Researcher: A histidine sits beside an arginine in a helix near the end of our target, acyl-coenzyme A thioesterase THEM4 from Galdieria. The target sequence is: MTFSHENDKRDNNNVQNNLEEEFNSVCMQVEDAGSTPFDVKFMAKVLPIKEEQHFIAANKEFSVRMFHKKEENKVTYVVRSGERVQGPPGYVHGGAIATLLDDCLGSAVFLSGSFAMTANLNINYRKPIPLNSVRTVEAFFEKQEGRKLYAKGCIYDKDGSVHAEATGLFVVPRHLSQEK

The starting design, a 64-residue minibinder, is: MDELLEIYQRALDPEQYEEAIKELIEIAENSKDELERIIAKIFIKIARAYIENGDDWEKVFDLD

Structure prediction before any mutation:
Amino acid sequence: MTFSHENDKRDNNNVQNNLEEEFNSVCMQVEDAGSTPFDVKFMAKVLPIKEEQHFIAANKEFSVRMFHKKEENKVTYVVRSGERVQGPPGYVHGGAIATLLDDCLGSAVFLSGSFAMTANLNINYRKPIPLNSVRTVEAFFEKQEGRKLYAKGCIYDKDGSVHAEATGLFVVPRHLSQEK
Amino acid sequence: MDELLEIYQRALDPEQYEEAIKELIEIAENSKDELERIIAKIFIKIARAYIENGDDWEKVFDLD
């Protein structure tokens, strides 16, 4: 019986189309709320690495659109996750969640005016993220103390509940700091 | 934006630095694109530090 294979293909295409429509719709909502899109390529190009060498930009298992709202010191990622980011069966790996939070918090720090590297990332995991989903990550630059920069963020479900939350400490490399 | 990156890469070359840094400053002060202004300012900071000090990544996390 071969009907199930062709029906499975059509059903999978419909699911992927619906996810793409949802992804685009959420991106439009973020932009309509006053955020401006930006491209991860700039962050990769601060250091002389190619886009295909960048961990997030080259990762085909996430589709990510990135937005910045300067007046709130806020960065938003809209993330569509595929299947190859699985940890527990059916859910996104905790390390993949950490990577999204680290990257988003780092972008908030970068767009506040400094290149800095992660020195500490503290994550509370609240509930799992299903595979094949669309979610948002929000991060805020909080403050700077010398070479130390602080940011925080969350990954949100559609109903506004929290999947995970993070705080991060980032440090400007000494050789890039002009204030000393 | 590709133009901004090319200017930045020239600013990392000591022979091209002086002209490139002036181009970055022009963008940082006058671009109508807010993101370009932010990135140009960061590129200026990095390029000045690189020309003066080179790279030294081993002490990044050495906090006073």
């Amino acid at each position: 019986m071969t009907f199930s294979h062709e029906n499975d293909k059509r059903d999978n295409n419909n699911v992927q189309n619906n996810l793409e429509e949802e992804f685009n719709s959420v991106c439009m909502q973020v932009e309509d709320a006053g955020s401006t899109p930006f491209d991860v390529k700039f962050m990769a190009k601060v250091l002389p690495i190619k886009e295909e060498q960048h961990f997030i930009a080259a990762n085909k298992e996430f589709s990510v659109r990135m937005f910045h709202k300067k007046e709130e010191n806020k960065v938003t990622y809209v993330v569509r996750s595929g299947e190859r980011v699985q940890g527990p069966p059916g859910y996104v790996h905790g390390g993949a969640i950490a990577t999204l939070l680290d990257d988003c918090l780092g972008s908030a720090v970068f767009l506040s005016g400094s290149f800095a590297m992660t020195a500490n990332l503290n994550i509370n995991y609240r509930k799992p993220i299903p595979l094949n989903s669309v979610r948002t990550v929000e991060a805020f630059f909080e403050k700077q103390e010398g070479r130390k920069l602080y940011a925080k963020g969350c990954i949100y479900d559609k109903d506004g509940s929290v999947h995970a939350e993070a705080t991060g400490l980032f440090v400007v490399p000494r050789h890039l700091s002009q204030e000393k | 934006m590709d133009e901004l990156l090319e200017i930045y890469q020239r600013a990392l070359d000591p022979e091209q630095y002086e002209e490139a840094i002036k181009e970055l400053i022009e963008i940082a002060e006058n671009s109508k694109d807010e993101l370009e202004r932010i990135i140009a300012k960061i590129f200026i900071k990095i390029a000045r530090a690189y020309i003066e000090n080179g790279d030294d990544w081993e002490k990044v996390f050495d906090l006073d």

Modeller: Every structure and binding outcome here is a computational estimate, and none has been measured. The starting design has no reliable docking position. It serves as the incumbent, the best design so far, on which each variant is built and against which it is judged.

Researcher: Binder L63 lies in the terminal loop, with no defined partner. Characterise the binding outcome of L63V.

Modeller: Predicted binding is about unchanged, so the incumbent stays. The shorter hydrophobic side chain leaves the docking uncertain.

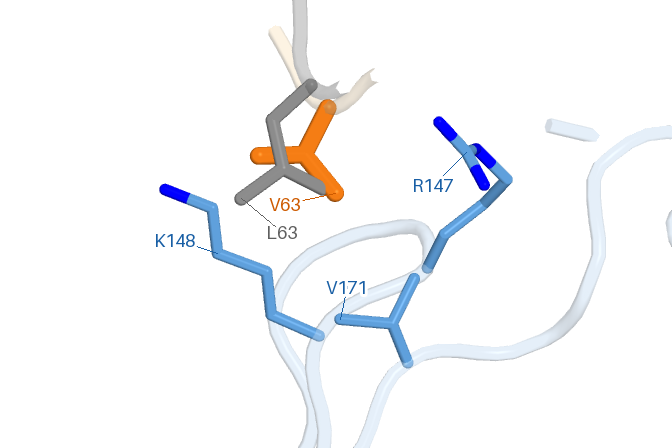
L63V beside target R147, K148 and V171, with the old side chain gray, the new one orange and target residues blue. Only one of the repeated predictions is pictured each time, with dashes for its possible hydrogen bonds; the description keeps to bonds found in a majority of the models.

Researcher: Binder D56, in a loop, also has no assignable contacts. Should D56R be avoided?

Modeller: Yes, predicted binding drops. It reverses a charge, but without a trustworthy pose no contact explains the loss.

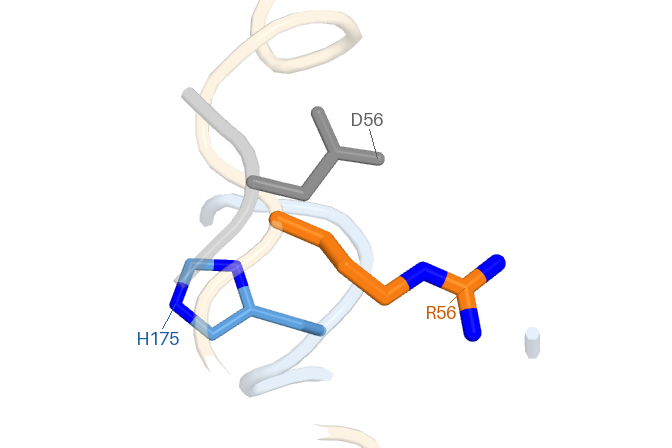
D56R near target H175.

Researcher: Would I46M in the binder's third helix, with V60G in its fourth, hurt binding? Neither position has a known partner.

Modeller: No, likely no real effect, and neither is kept. A more flexible side chain at one position and none at the other leave the placement unresolved.

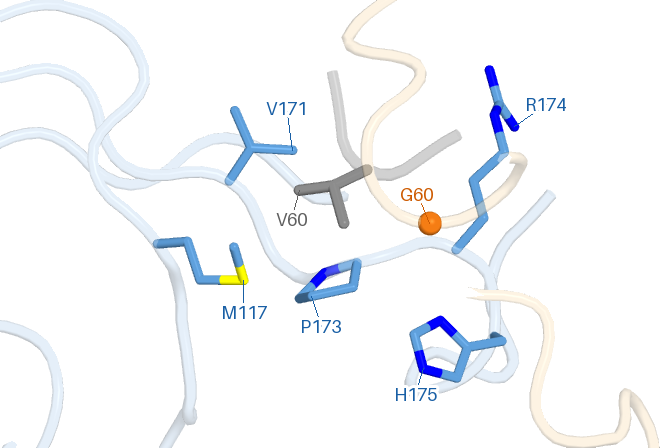
V60G with target M117, V171, P173, R174 and H175.

Researcher: Binder E34 and I38, both in the third helix, lack dependable contacts too. True or false: E34S with I38R would boost affinity.

Modeller: False; predicted affinity stays about level. The pair shifts the helix toward positive charge, yet no convincing pose appears, and the incumbent stands.

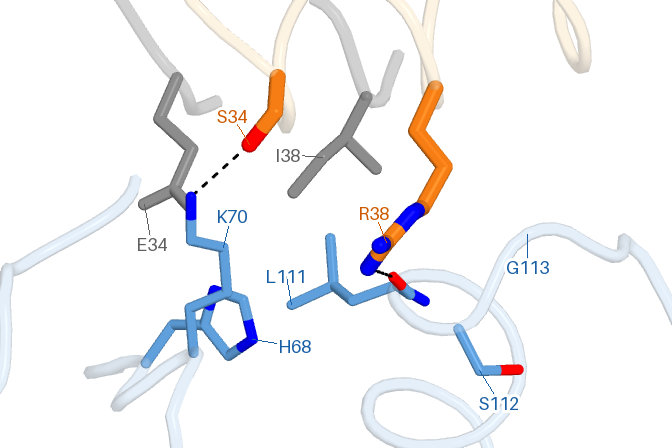
I38R and E34S with target H68, K70, L111, S112 and G113.

Researcher: Binder M1, at the chain's start, is as unplaced as I38. Where does the variant with M1V and I38Y stand relative to the incumbent?

Modeller: Behind it, by prediction. The docking is still unreliable, so I cannot blame either the shorter first residue or the aromatic ring.

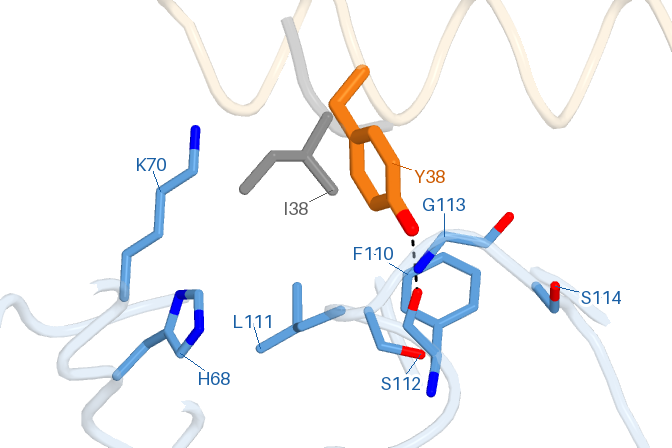
I38Y with target H68, K70 and the stretch from F110 to S114.

Researcher: Binder R48, in the third helix, has no established partner. What would you expect R48H to do to binding strength?

Modeller: Probably nothing. Trading a long, charged side chain for a mostly neutral ring brings no clear interface, and R48 stays.

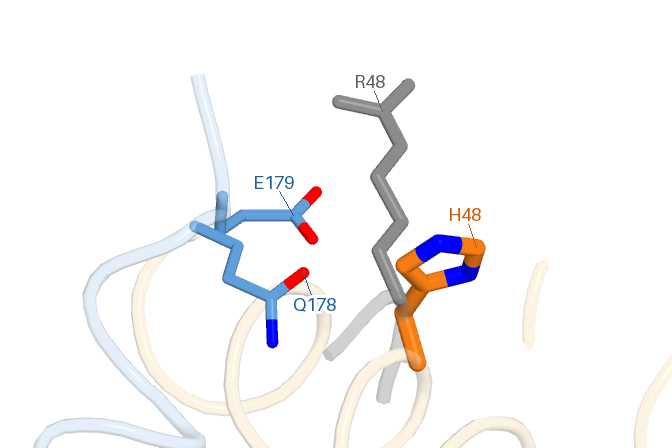
R48H near target Q178 and E179.

Researcher: Characterise I38K together with L63V, again at binder positions without defined contacts.

Modeller: Improved predicted binding, making this the incumbent. A credible pose now emerges. Binder V63 rests against target P173, and its backbone hydrogen-bonds to target R147, while binder K38 only grazes target S112. L63V alone was neutral, so the lysine appears to matter, by itself or in combination, though so faint a contact does not explain why.

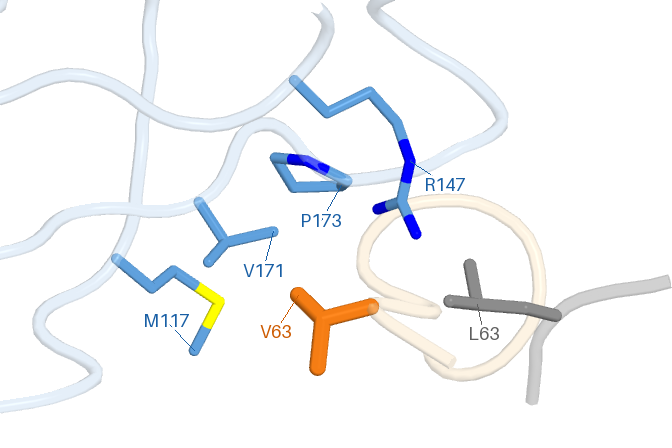
L63V with target M117, R147, V171 and P173, the old binder laid onto the new pose.

Researcher: Binder D2, in the first helix, sits close to the similarly charged target D39. Should D2E be avoided?

Modeller: No, it boosts predicted binding greatly and is carried forward. Binder E2 forms a salt bridge with target K45. The extra methylene plausibly lets the carboxylate trade repulsion for attraction.

The wider interface shifts too. Binder I39 meets target F38, and binder A49 meets target H175. Binder F43 leaves target F110, binder F61 leaves target P173, and binder K59 loses a backbone hydrogen bond to target H175. The salt bridge may therefore be only part of the gain.

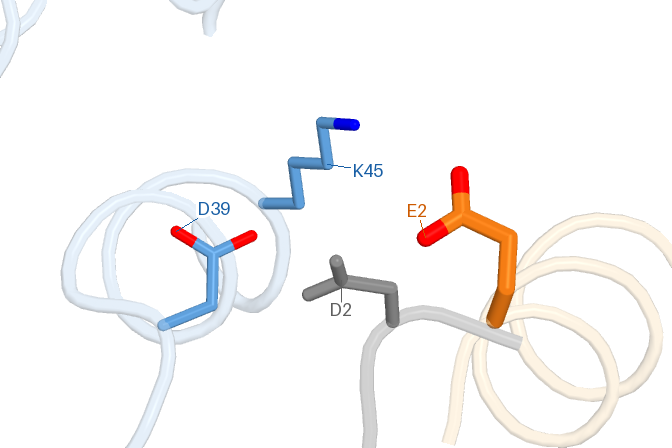
D2E with target D39 and K45.

Researcher: Binder A49, in the third helix, lies against target H175. Would A49Y hurt how the binder sticks?

Modeller: Yes, it is predicted to hurt badly, so it is discarded. The tyrosine keeps that contact and adds a hydrogen bond to the same histidine. However, binder L35 and I39 both lose target F38, which binder M1 picks up. I infer that the large ring displaces the helix, costing more at its far end than the hydrogen bond returns.

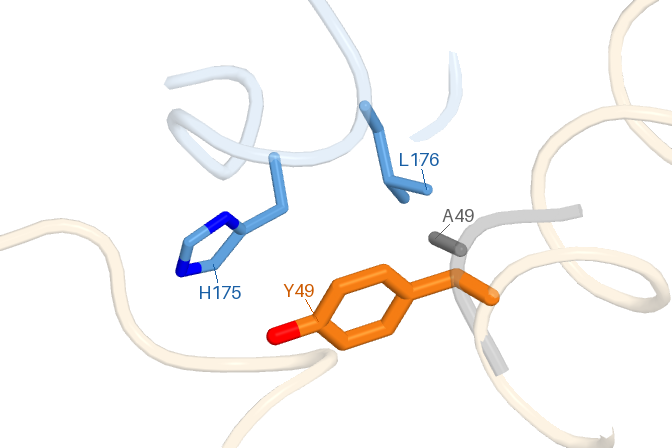
A49Y with target H175 and L176.

Researcher: The binder's last residue, D64, makes a backbone hydrogen bond to target R174. True or false: D64N would boost affinity.

Modeller: True, predicted affinity goes up, and N64 joins the incumbent. The amide removes a negative charge, but the backbone bond is the same, so the contacts leave this gain unexplained.

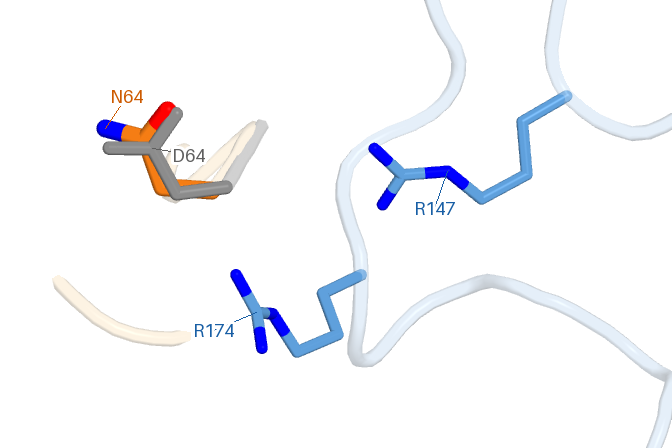
D64N with target R147 and R174.

Researcher: Binder Q9, in the first helix, brushes target K45, and binder E34 just reaches target K70. Where does Q9H with E34S stand against the incumbent?

Modeller: Ahead in the predictions, and both are retained. Binder H9 hydrogen-bonds to the backbone of target K45, and binder S34 to target K70. Two marginal contacts become defined polar bonds, which may account for the gain, though neither substitution is isolated. E34S showed no benefit earlier alongside I38R, but that variant lacked a settled pose.

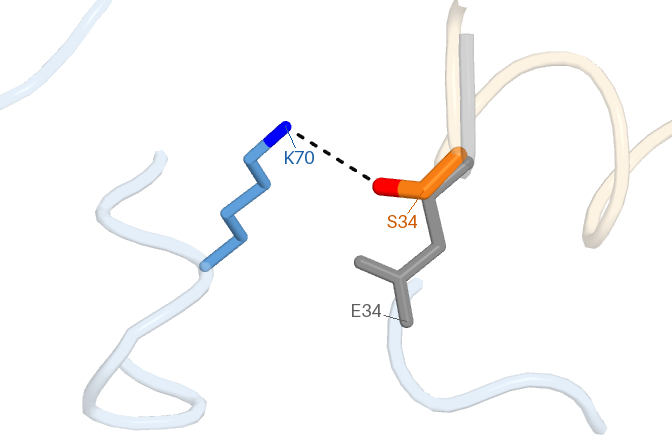
E34S with target K70.

Researcher: Binder A49 still touches target H175, while binder D55, in a loop, has no persistent contact. What would you expect from A49V with D55L?

Modeller: They probably strengthen binding, and the incumbent takes both. Binder V49 covers target H175, L176 and E179, and binder I46 and V60 now reach target L176 too. A compact branched side chain seems to fill space here without the disruption seen with tyrosine. Binder L55 still holds no steady contact, but an indirect contribution cannot be excluded.

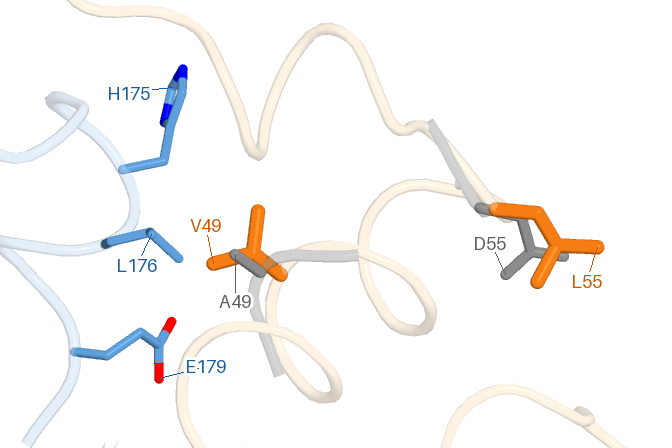
A49V and D55L, with target H175, L176 and E179.

Researcher: In the binder's third helix, I42 nestles against target F110, G113 and S114, and K45 lies along target E179 and K180. Characterise I42K with K45I.

Modeller: Severely impaired predicted binding, so both are dropped. Binder K42 hydrogen-bonds to the backbone of target F110 and G113 and still touches F110 and S114. Binder I45 contacts target L176 instead of its former partners. Meanwhile binder K38 loses target G113, binder I46 loses target L176, and binder V49 loses target E179.

Putting a charge against a phenylalanine may be costly, as may removing a lysine from beside a glutamate. The variant cannot separate the two.

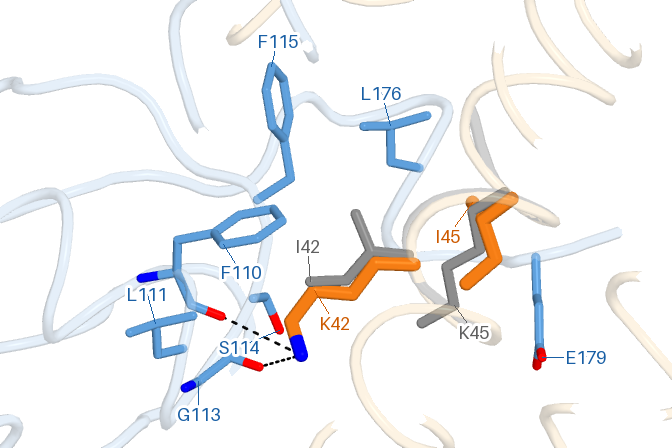
I42K and K45I with target F110, G113, S114, L176 and E179.

Researcher: Binder H9 bonds to the backbone of target K45, and binder V60 sits against target L176. Should H9Y with V60F be avoided?

Modeller: Yes, predicted binding falls sharply, and the incumbent is unchanged. Binder Y9 keeps the bond and reaches target P48, while binder F60 adds target F115 to L176. Binder R48 even gains a salt bridge to target E179, and binder V63 meets target V171.

Yet binder F61 loses target P48, and binder K59 loses target H175. The larger rings may crowd out neighbours that already fit, though either substitution could be responsible.

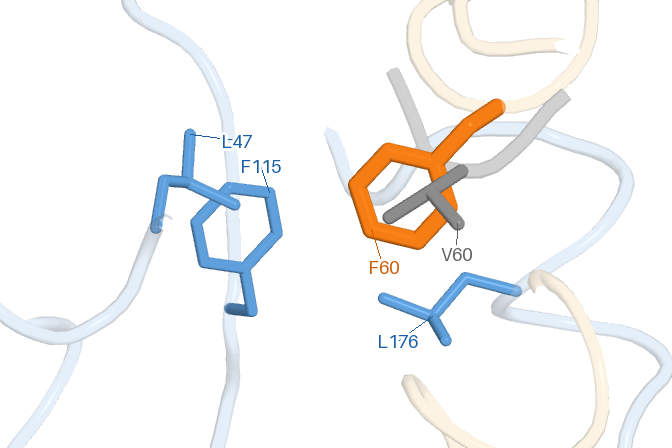
V60F with target L47, F115 and L176.

Researcher: Binder I46 touches target F115 and L176. Binder F61, in the fourth helix, spans target L47, P48, F115 and M117. Would I46V with F61I hurt?

Modeller: Yes, the pair is predicted to weaken binding and is not kept. Binder V46 retains both partners, but binder I61 reaches only target F115 and M117. Binder I42 and V60 gain target F115, and binder V63 moves from target P173 to V171. Isoleucine seems too small to span the patch that phenylalanine covers, although shortening position 46 could also contribute.

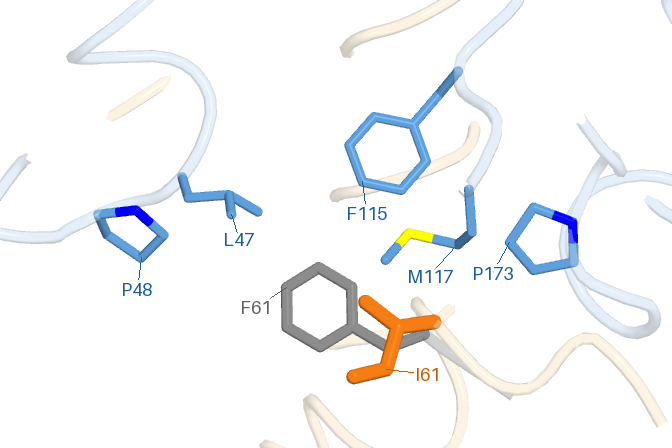
F61I with target L47, P48, F115, M117 and P173.

Researcher: Which design is best overall?

Modeller: The one carrying D2E, Q9H, E34S, I38K, A49V, D55L, L63V and D64N. It has a confidently modelled interface and is predicted to bind far better than the start. Its sequence is: MEELLEIYHRALDPEQYEEAIKELIEIAENSKDSLERKIAKIFIKIARVYIENGLDWEKVFDVN

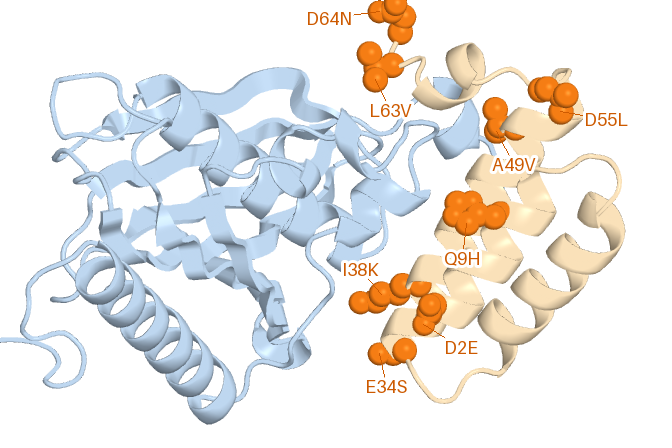
The whole final complex, target pale blue and binder pale orange, with side chains that differ from the start as orange spheres.

Researcher: What does this target want from a binder?

Modeller: The predictions favor a broad hydrophobic face. Binder M1, L5, I39 and F43 gather around target F42, and binder L35 lies against target F38, H68 and L111. Binder I42 meets target F110, and an aromatic ring at binder 61 bridges target L47, P48, F115 and M117. Around target L176, they favor modest aliphatic side chains: binder I46, V49 and V60.

Polar bonds complete the fit. Binder Y8 and H9 engage the backbone of target V46 and K45, binder S34 engages target K70, and the backbone of binder D62 and V63 bonds to target R174 and R147. The predictions also prefer glutamate to aspartate at binder 2, although its salt bridge does not persist in the final model, and asparagine to aspartate at binder 64.

They disfavor tyrosine at binder 49 and, as pairs, enlarging positions 9 and 60, shrinking 46 and 61, or exchanging the hydrophobic and charged side chains at 42 and 45. Here, a new hydrogen bond or salt bridge often fails to make up for disturbed packing.